The target is dihydroneopterin aldolase from Sporomusaceae: MTKITLKNMMVYGFHGVFEYEREQGQRFYLDVTMNVDAPAAEKSDEVGATVDYTSVYALVRREVEQKRFLLLEALGSHLAELLLSEWITINEVTVAIRKPAVPLPGQIDYVEVEVSRRR

The starting design is a 69-residue minibinder: QNFSAEVLAKQMGHRAEDIDFFARELVKAIKEGDEAEKEFALGLVKLNIKAYEGHKEKFLEKVAELLAQ

Folding the sequences together gives this model.
Amino acid sequence: MTKITLKNMMVYGFHGVFEYEREQGQRFYLDVTMNVDAPAAEKSDEVGATVDYTSVYALVRREVEQKRFLLLEALGSHLAELLLSEWITINEVTVAIRKPAVPLPGQIDYVEVEVSRRR
Amino acid sequence: QNFSAEVLAKQMGHRAEDIDFFARELVKAIKEGDEAEKEFALGLVKLNIKAYEGHKEKFLEKVAELLAQ
């Protein structure tokens, strides 16, 4: 079992419960962690026998840019379920989404929502 | 969406960070001749400048209210 992580991926998206968030957008930061069953890639040293993380990156970026969710939980669930459906060799996905531009008083670096899905 | 002056000031700061980020991305895209990235970055610079101005106007209104108390 191999773990592949895309860490701190910045994507500009239009998610949020406030109308200005869906109209104006903001930067989101994502971690995507995948547990992959790729015994053939571990033995064969063949690229086609593992998950192509550049394709995962492109898919996640596109979905975060183009979709508009009210809740980060919904965005995270959508991404995790989509990744499981697109790559049969992924057994488990964890998606963490950070929103730094939190409209709250006081000192806070970001809000983070984390979603996990298993096959 | 009736945010406090503190929240509006924080949002202005976030918009300024986004303007800086996408302005630098725009300059990089121009240097590299990446037409799709040029269009994307320029659009986000303009969007965030407009958002900054909106938050600034609301911030100044809230400050004026506080100063009038």
């Amino acid at each position: 079992m191999t773990k592949i992580t895309l860490k701190n991926m910045m994507v500009y998206g239009f998610h949020g419960v406030f109308e200005y968030e869906r109209e104006q957008g903001q930067r989101f930061y994502l971690d995507v962690t995948m547990n992959v069953d790729a015994p053939a890639a571990e033995k064969s040293d063949e690229v086609g026998a593992t998950v192509d993380y550049t394709s995962v990156y492109a898919l996640v970026r596109r979905e975060v840019e183009q979709k508009r969710f009210l809740l980060l939980e919904a965005l995270g669930s959508h991404l995790a379920e989509l990744l499981l459906s697109e790559w049969i060799t992924i057994n488990e996905v964890t998606v963490a989404i950070r929103k730094p531009a939190v409209p709250l008083p006081g000192q806070i670096d970001y809000v983070e929502v984390e979603v996990s899905r298993r096959r | 969406q009736n945010f406090s002056a503190e929240v509006l000031a924080k949002q202005m700061g976030h918009r300024a960070e986004d303007i800086d980020f996408f302005a630098r991305e725009l300059v990089k895209a121009i240097k590299e001749g990446d037409e799709a990235e040029k269009e994307f970055a320029l659009g986000l610079v303009k969007l965030n400048i407009k958002a900054y101005e909106g938050h600034k106007e609301k911030f100044l209104e809230k400050v004026a209210e506080l100063l009038a108390q």

The site combines target strand residues M10, Y12 and R27, the stretch from F18 to G25, and a proline-rich loop from P100 to G106. The binder's first helix runs from that loop to the strands, while its second meets target Y12 and Q24. All structures and binding effects described here are computed predictions, not measurements.

Each mutant is made from, and compared with, the working design, meaning the best so far. A "position" always belongs to the binder.

## Mutant 1: position 18

With D to N at position 18, predicted affinity rises. In the first helix, aspartate forms a salt bridge with target R27, whereas the similarly sized but neutral asparagine makes a hydrogen bond. Binder R15 also gains a hydrogen bond to target Y12, and binder E37 a salt bridge to target R61, so the benefit may be indirect. The change is kept.

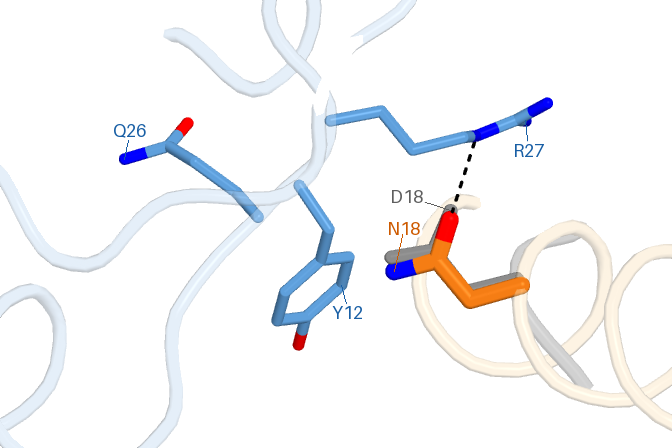
D to N at position 18, with the old side chain gray, the new one orange, and target Y12, Q26 and R27 blue. Dashes in these pictures mark polar contacts in a single prediction; the text follows the consensus of the predictions, so the two can differ.

## Mutant 2: positions 7, 11, 14 and 18

For the mutant with V to I at position 7, Q to F at 11, H to F at 14 and N to D at 18, predicted binding deteriorates sharply. In the working design, the first three face the target's proline-rich loop and the fourth bonds to target R27. The mutant cannot be placed reliably, so its contacts offer no explanation, and it is set aside.

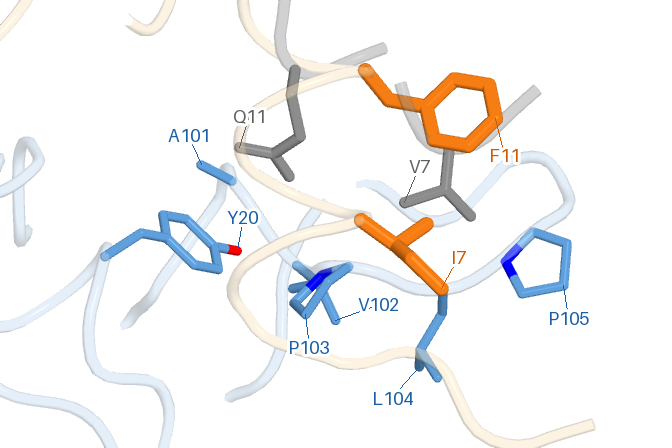
V to I at 7 and Q to F at 11, overlaid on the earlier pose beside target Y20 and A101 to P105.

## Mutant 3: positions 11, 15 and 55

After Q to F at position 11, R to K at 15 and H to Y at 55, modelled engagement of the target wanes greatly. Binder Q11 normally bonds to the backbone of target A101, and binder R15 to target Y12, Q24 and G25, while position 55 only grazes the site. No dependable arrangement emerges, and no single change can be blamed. The working design stands.

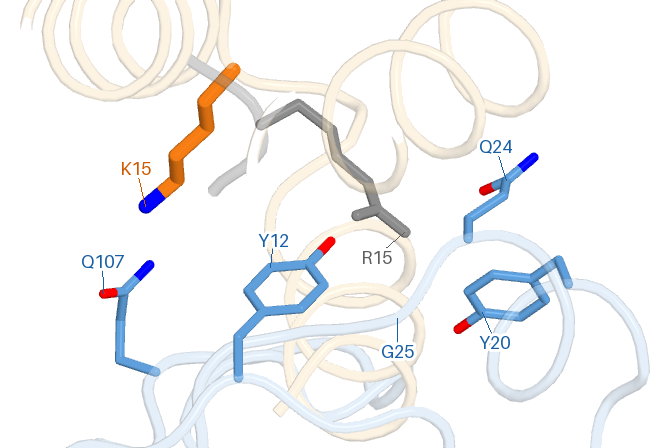
R to K at 15, overlaid on the earlier pose near target Y12, Q24 and G25.

## Mutant 4: positions 7, 14, 40 and 44

With V to N at position 7, H to L at 14, F to Y at 40 and L to F at 44, predicted binding weakens severely. The original residues rest against target P103 to P105, P100 and A101, E65, and Y12, respectively. Polar asparagine may suit the nonpolar loop poorly, but the complex is too uncertain to tell. None is kept.

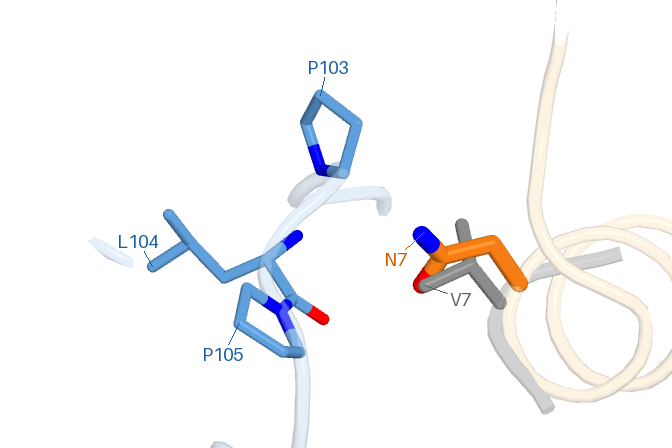
V to N at 7, beside target P103, L104 and P105.

## Mutant 5: position 22

For F to I at position 22, computed affinity falls steeply. Both side chains touch target Y12 from the first helix, but branched isoleucine may be a poor substitute for a flat ring against tyrosine. Packing shifts elsewhere too: binder N18 gains contact with target Y12, while binder A51 leaves target Q24. Phenylalanine stays.

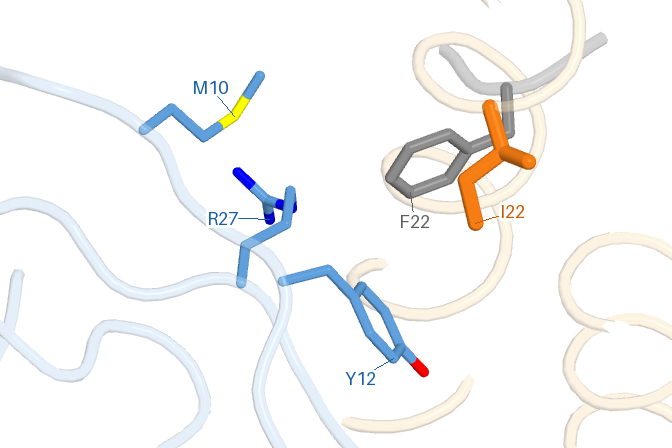
F to I at 22, with target M10, Y12 and R27.

## Mutant 6: position 11

With Q to F at position 11 alone, binding is expected to deteriorate greatly. Phenylalanine cannot replace glutamine's hydrogen bond to the backbone of target A101, and the mutant has no trustworthy placement. This change is enough to disrupt the present working design, so it may have contributed in mutants 2 and 3. It is not adopted.

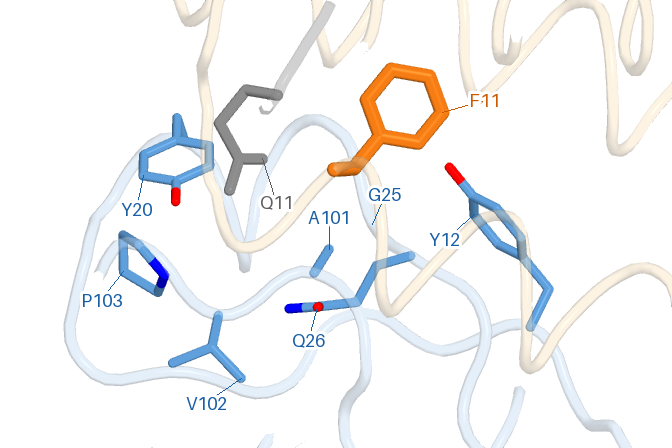
Q to F at 11, overlaid on the earlier pose near target Y20, A101, V102 and P103.

## Mutant 7: positions 1, 18 and 21

After Q to Y at position 1, N to Y at 18 and F to M at 21, predicted engagement wanes. Each new residue touches more of the target: position 1 adds Y20, position 18 spreads over Y12, Q26 and R27, and position 21 adds R27. However, the second helix loses contacts with target R61 and F14. Extra local contact need not improve a whole interface, and the mutant is dropped.

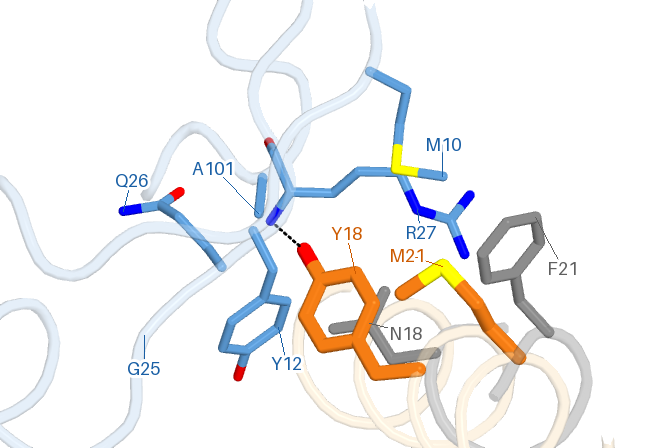
N to Y at 18 and F to M at 21, with target M10, Y12, Q26 and R27.

## Mutant 8: positions 14, 40 and 55

With H to F at position 14, F to K at 40 and H to Y at 55, predicted binding improves. Binder F14 covers target P100 and A101 as histidine did, with a more hydrophobic ring that plausibly suits them better. In the second helix, K40 replaces packing against target E65 with a salt bridge, although it lies near the like charge of target R61. Binder Y55 hydrogen-bonds to and rests against target Q24, which histidine hardly reached.

Binder Q11, meanwhile, loses its bond to target A101. The three changes share the credit and are all carried forward.

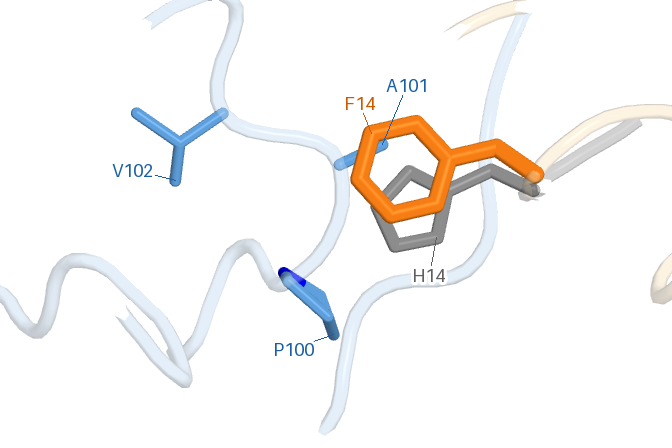
H to F at 14, beside target P100, A101 and V102.

## Mutant 9: position 22

For F to Q at position 22, predicted affinity falls. Polar glutamine only brushes target Y12, where phenylalanine lay against it. Together with the isoleucine result, this suggests that the aromatic ring matters, and it is retained.

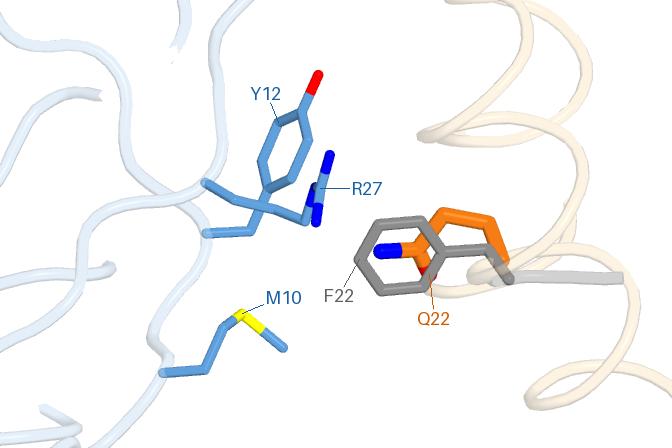
F to Q at 22, with target M10, Y12 and R27.

## Mutant 10: positions 1, 7, 11 and 57

For the mutant with Q to I at position 1, V to I at 7, Q to F at 11 and E to K at 57, binding is expected to improve. At the binder's tip, I1 touches target F18 as well as Y20, and binder I7 keeps valine's contacts with target P103 to P105. Binder F11 now nestles against target Y20, A101, V102 and P103, while position 57 makes no lasting contact. All four changes enter the working design.

Unlike in mutant 6, the glutamine being replaced has already lost its hydrogen bond, so it may be cheaper to give up. The accompanying changes may also help.

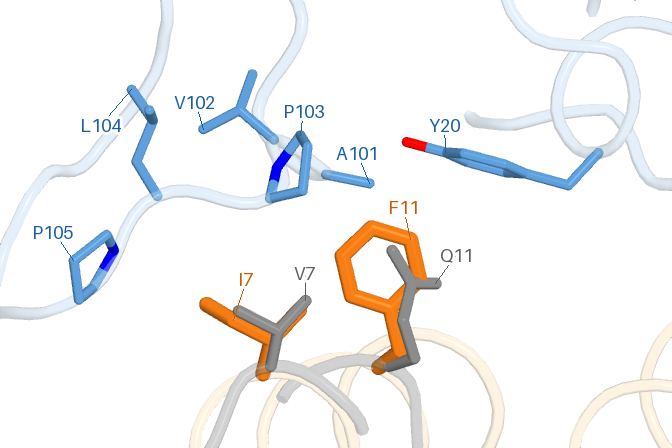
V to I at 7 and Q to F at 11, with target Y20 and A101 to P105.

## Mutant 11: position 15

After R to S at position 15, modelled engagement wanes. Arginine reaches from the first helix to hydrogen-bond with target Y12, Q24 and the backbone of G25. Serine appears too short to do so and holds no stable contact. Arginine stays.

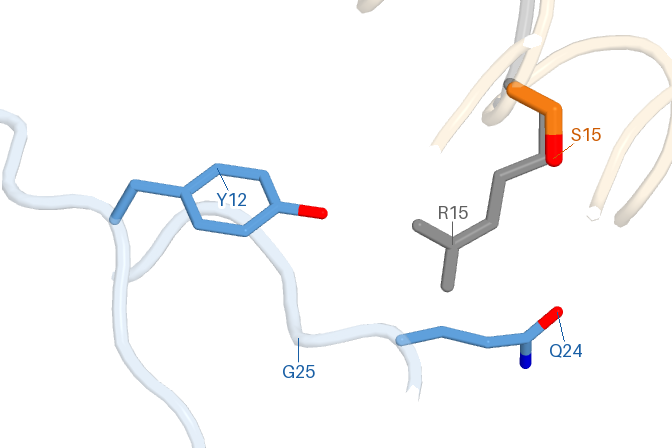
R to S at 15, with target Y12, Q24 and G25.

## Mutant 12: positions 7, 11, 15 and 18

With I to V at position 7, F to L at 11, R to K at 15 and N to D at 18, predicted binding weakens. Valine keeps the loop contacts, and aspartate restores the salt bridge to target R27. Leucine, however, only skims target A101, and lysine misses target Q24. These two losses are plausible causes, though neither is isolated. The working design is unchanged.

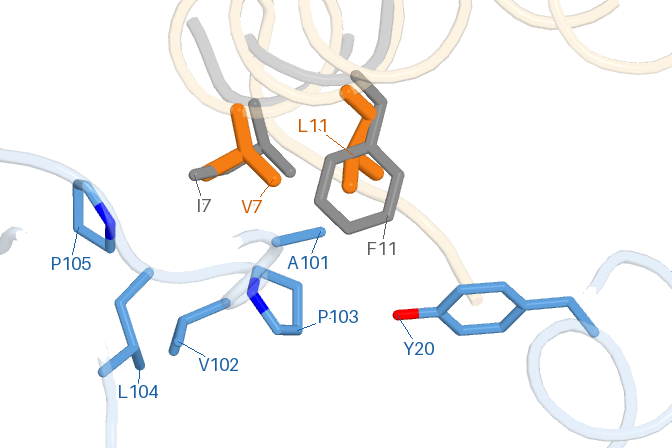
I to V at 7 and F to L at 11, with target Y20 and A101 to P105.

## Mutant 13: positions 14, 15, 22 and 25

For F to H at position 14, R to K at 15, F to N at 22 and E to M at 25, computed affinity falls sharply. Histidine adds a bond to the backbone of target P100, and position 25 has no steady contact either way. Lysine loses the bond to target Y12, which asparagine scarcely touches. A looser hold on that tyrosine may explain the result, and the mutant is discarded.

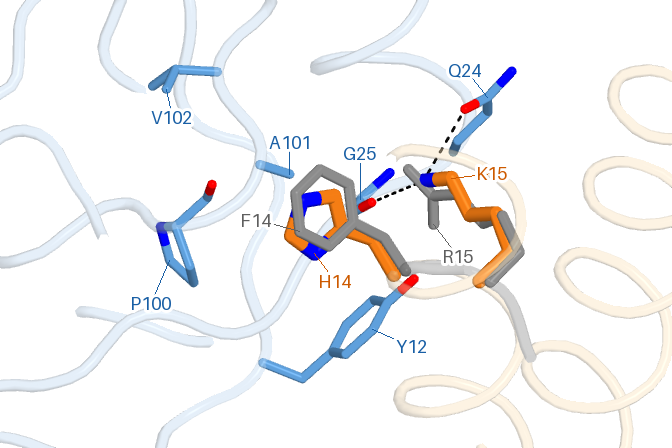
F to H at 14 and R to K at 15, with target Y12, Q24, G25, P100 and A101.

## Mutant 14: positions 7, 14 and 18

With I to V at position 7, F to N at 14 and N to D at 18, predicted binding deteriorates greatly. Valine again preserves its contacts, and aspartate pairs with target R27. The small, polar asparagine loses target P100, while binder R15 loses target Q24. Uncovering the proline may contribute, though the changes cannot be separated. None is carried forward.

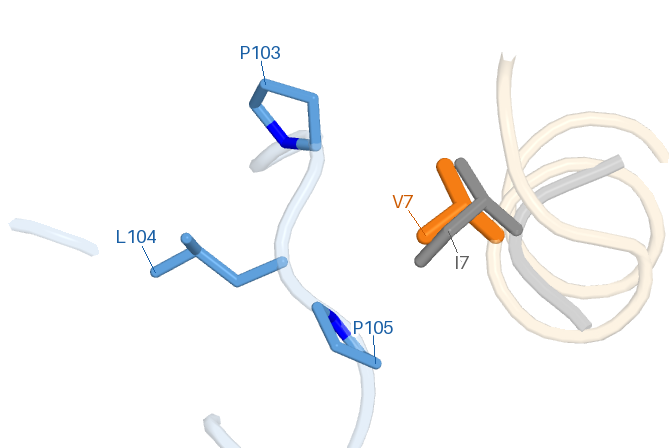
I to V at 7, beside target P103, L104 and P105.

## Mutant 15: position 48

After N to R at position 48, modelled engagement wanes drastically. Asparagine hydrogen-bonds to target Y12 from the second helix. The long, charged arginine may not fit there, although without a reliable model of the complex this remains a guess. Asparagine is retained.

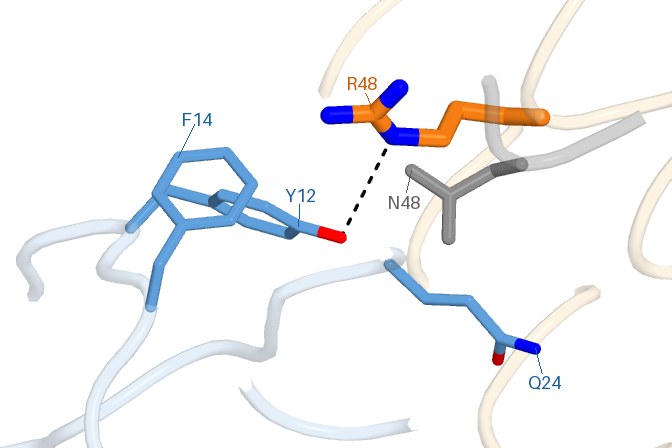
N to R at 48, with target Y12, F14 and Q24.

## Mutant 16: position 10

With K to V at position 10, predicted binding weakens. From the first helix, lysine donates hydrogen bonds to the backbone of target L104 and G106, which valine's side chain cannot do. Binder E6 also loses target P105 and G106, suggesting that lysine steadies this end of the interface. Lysine stays.

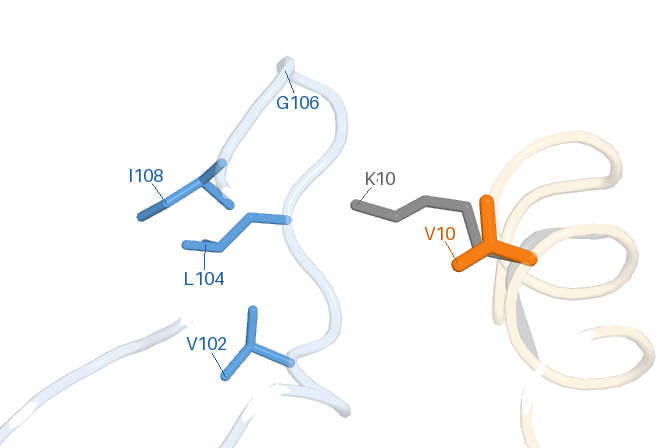
K to V at 10, with target V102, L104, G106 and I108.

## Mutant 17: position 51

For A to R at position 51, predicted affinity falls steeply. Arginine still touches target Q24 from the second helix, but neighbouring binder L47 loses that residue, and contacts around target R27 rearrange. The extra bulk may shift how the binder sits. Alanine is kept.

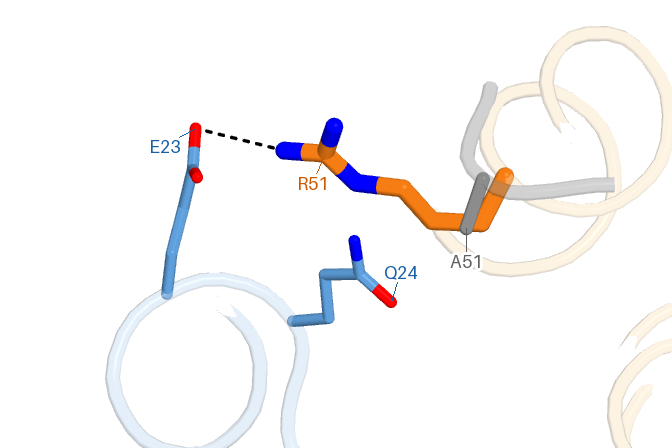
A to R at 51, beside target E23 and Q24.

## What the target wants

The best design is mutant 10, which also carries the changes from mutants 1 and 8: INFSAEILAKFMGFRAENIDFFARELVKAIKEGDEAEKEKALGLVKLNIKAYEGYKKKFLEKVAELLAQ

Its interface is modelled with confidence, and its predicted binding is far better than the starting design's.

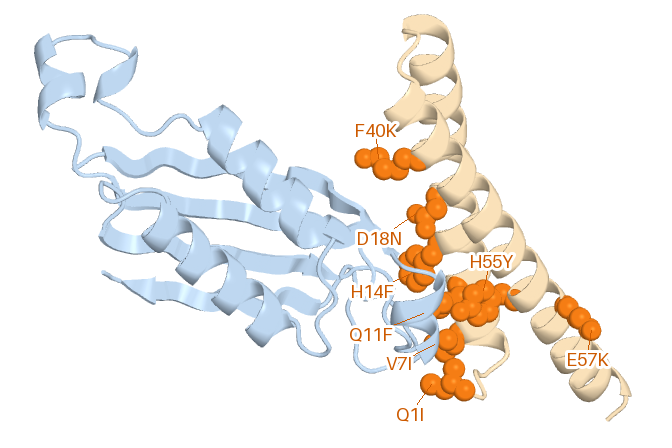
The final complex, with the target pale blue, the binder pale orange and side chains that differ from the start as orange spheres.

The predictions favor nonpolar side chains over the target's proline-rich loop and nearby F18 and Y20, supplied by binder I1, F3, I7, F11 and F14. Most of these arrive in groups, so their separate worth is uncertain, and binder F11 depends on the surrounding sequence. Beside them, binder K10 provides a long hydrogen-bond donor for the loop's backbone.

Around target Y12 and Q24, the predictions favor arginine at position 15, an aromatic ring at 22, asparagine at 48 and a small residue at 51. Neutral asparagine at 18 is preferred opposite target R27, while lysine at 40 and tyrosine at 55 add polar contacts as part of a favorable group. The changes to avoid, by these predictions, are shortening the donors at 10 and 15, removing the ring at 22, and putting bulky arginine at 48 or 51.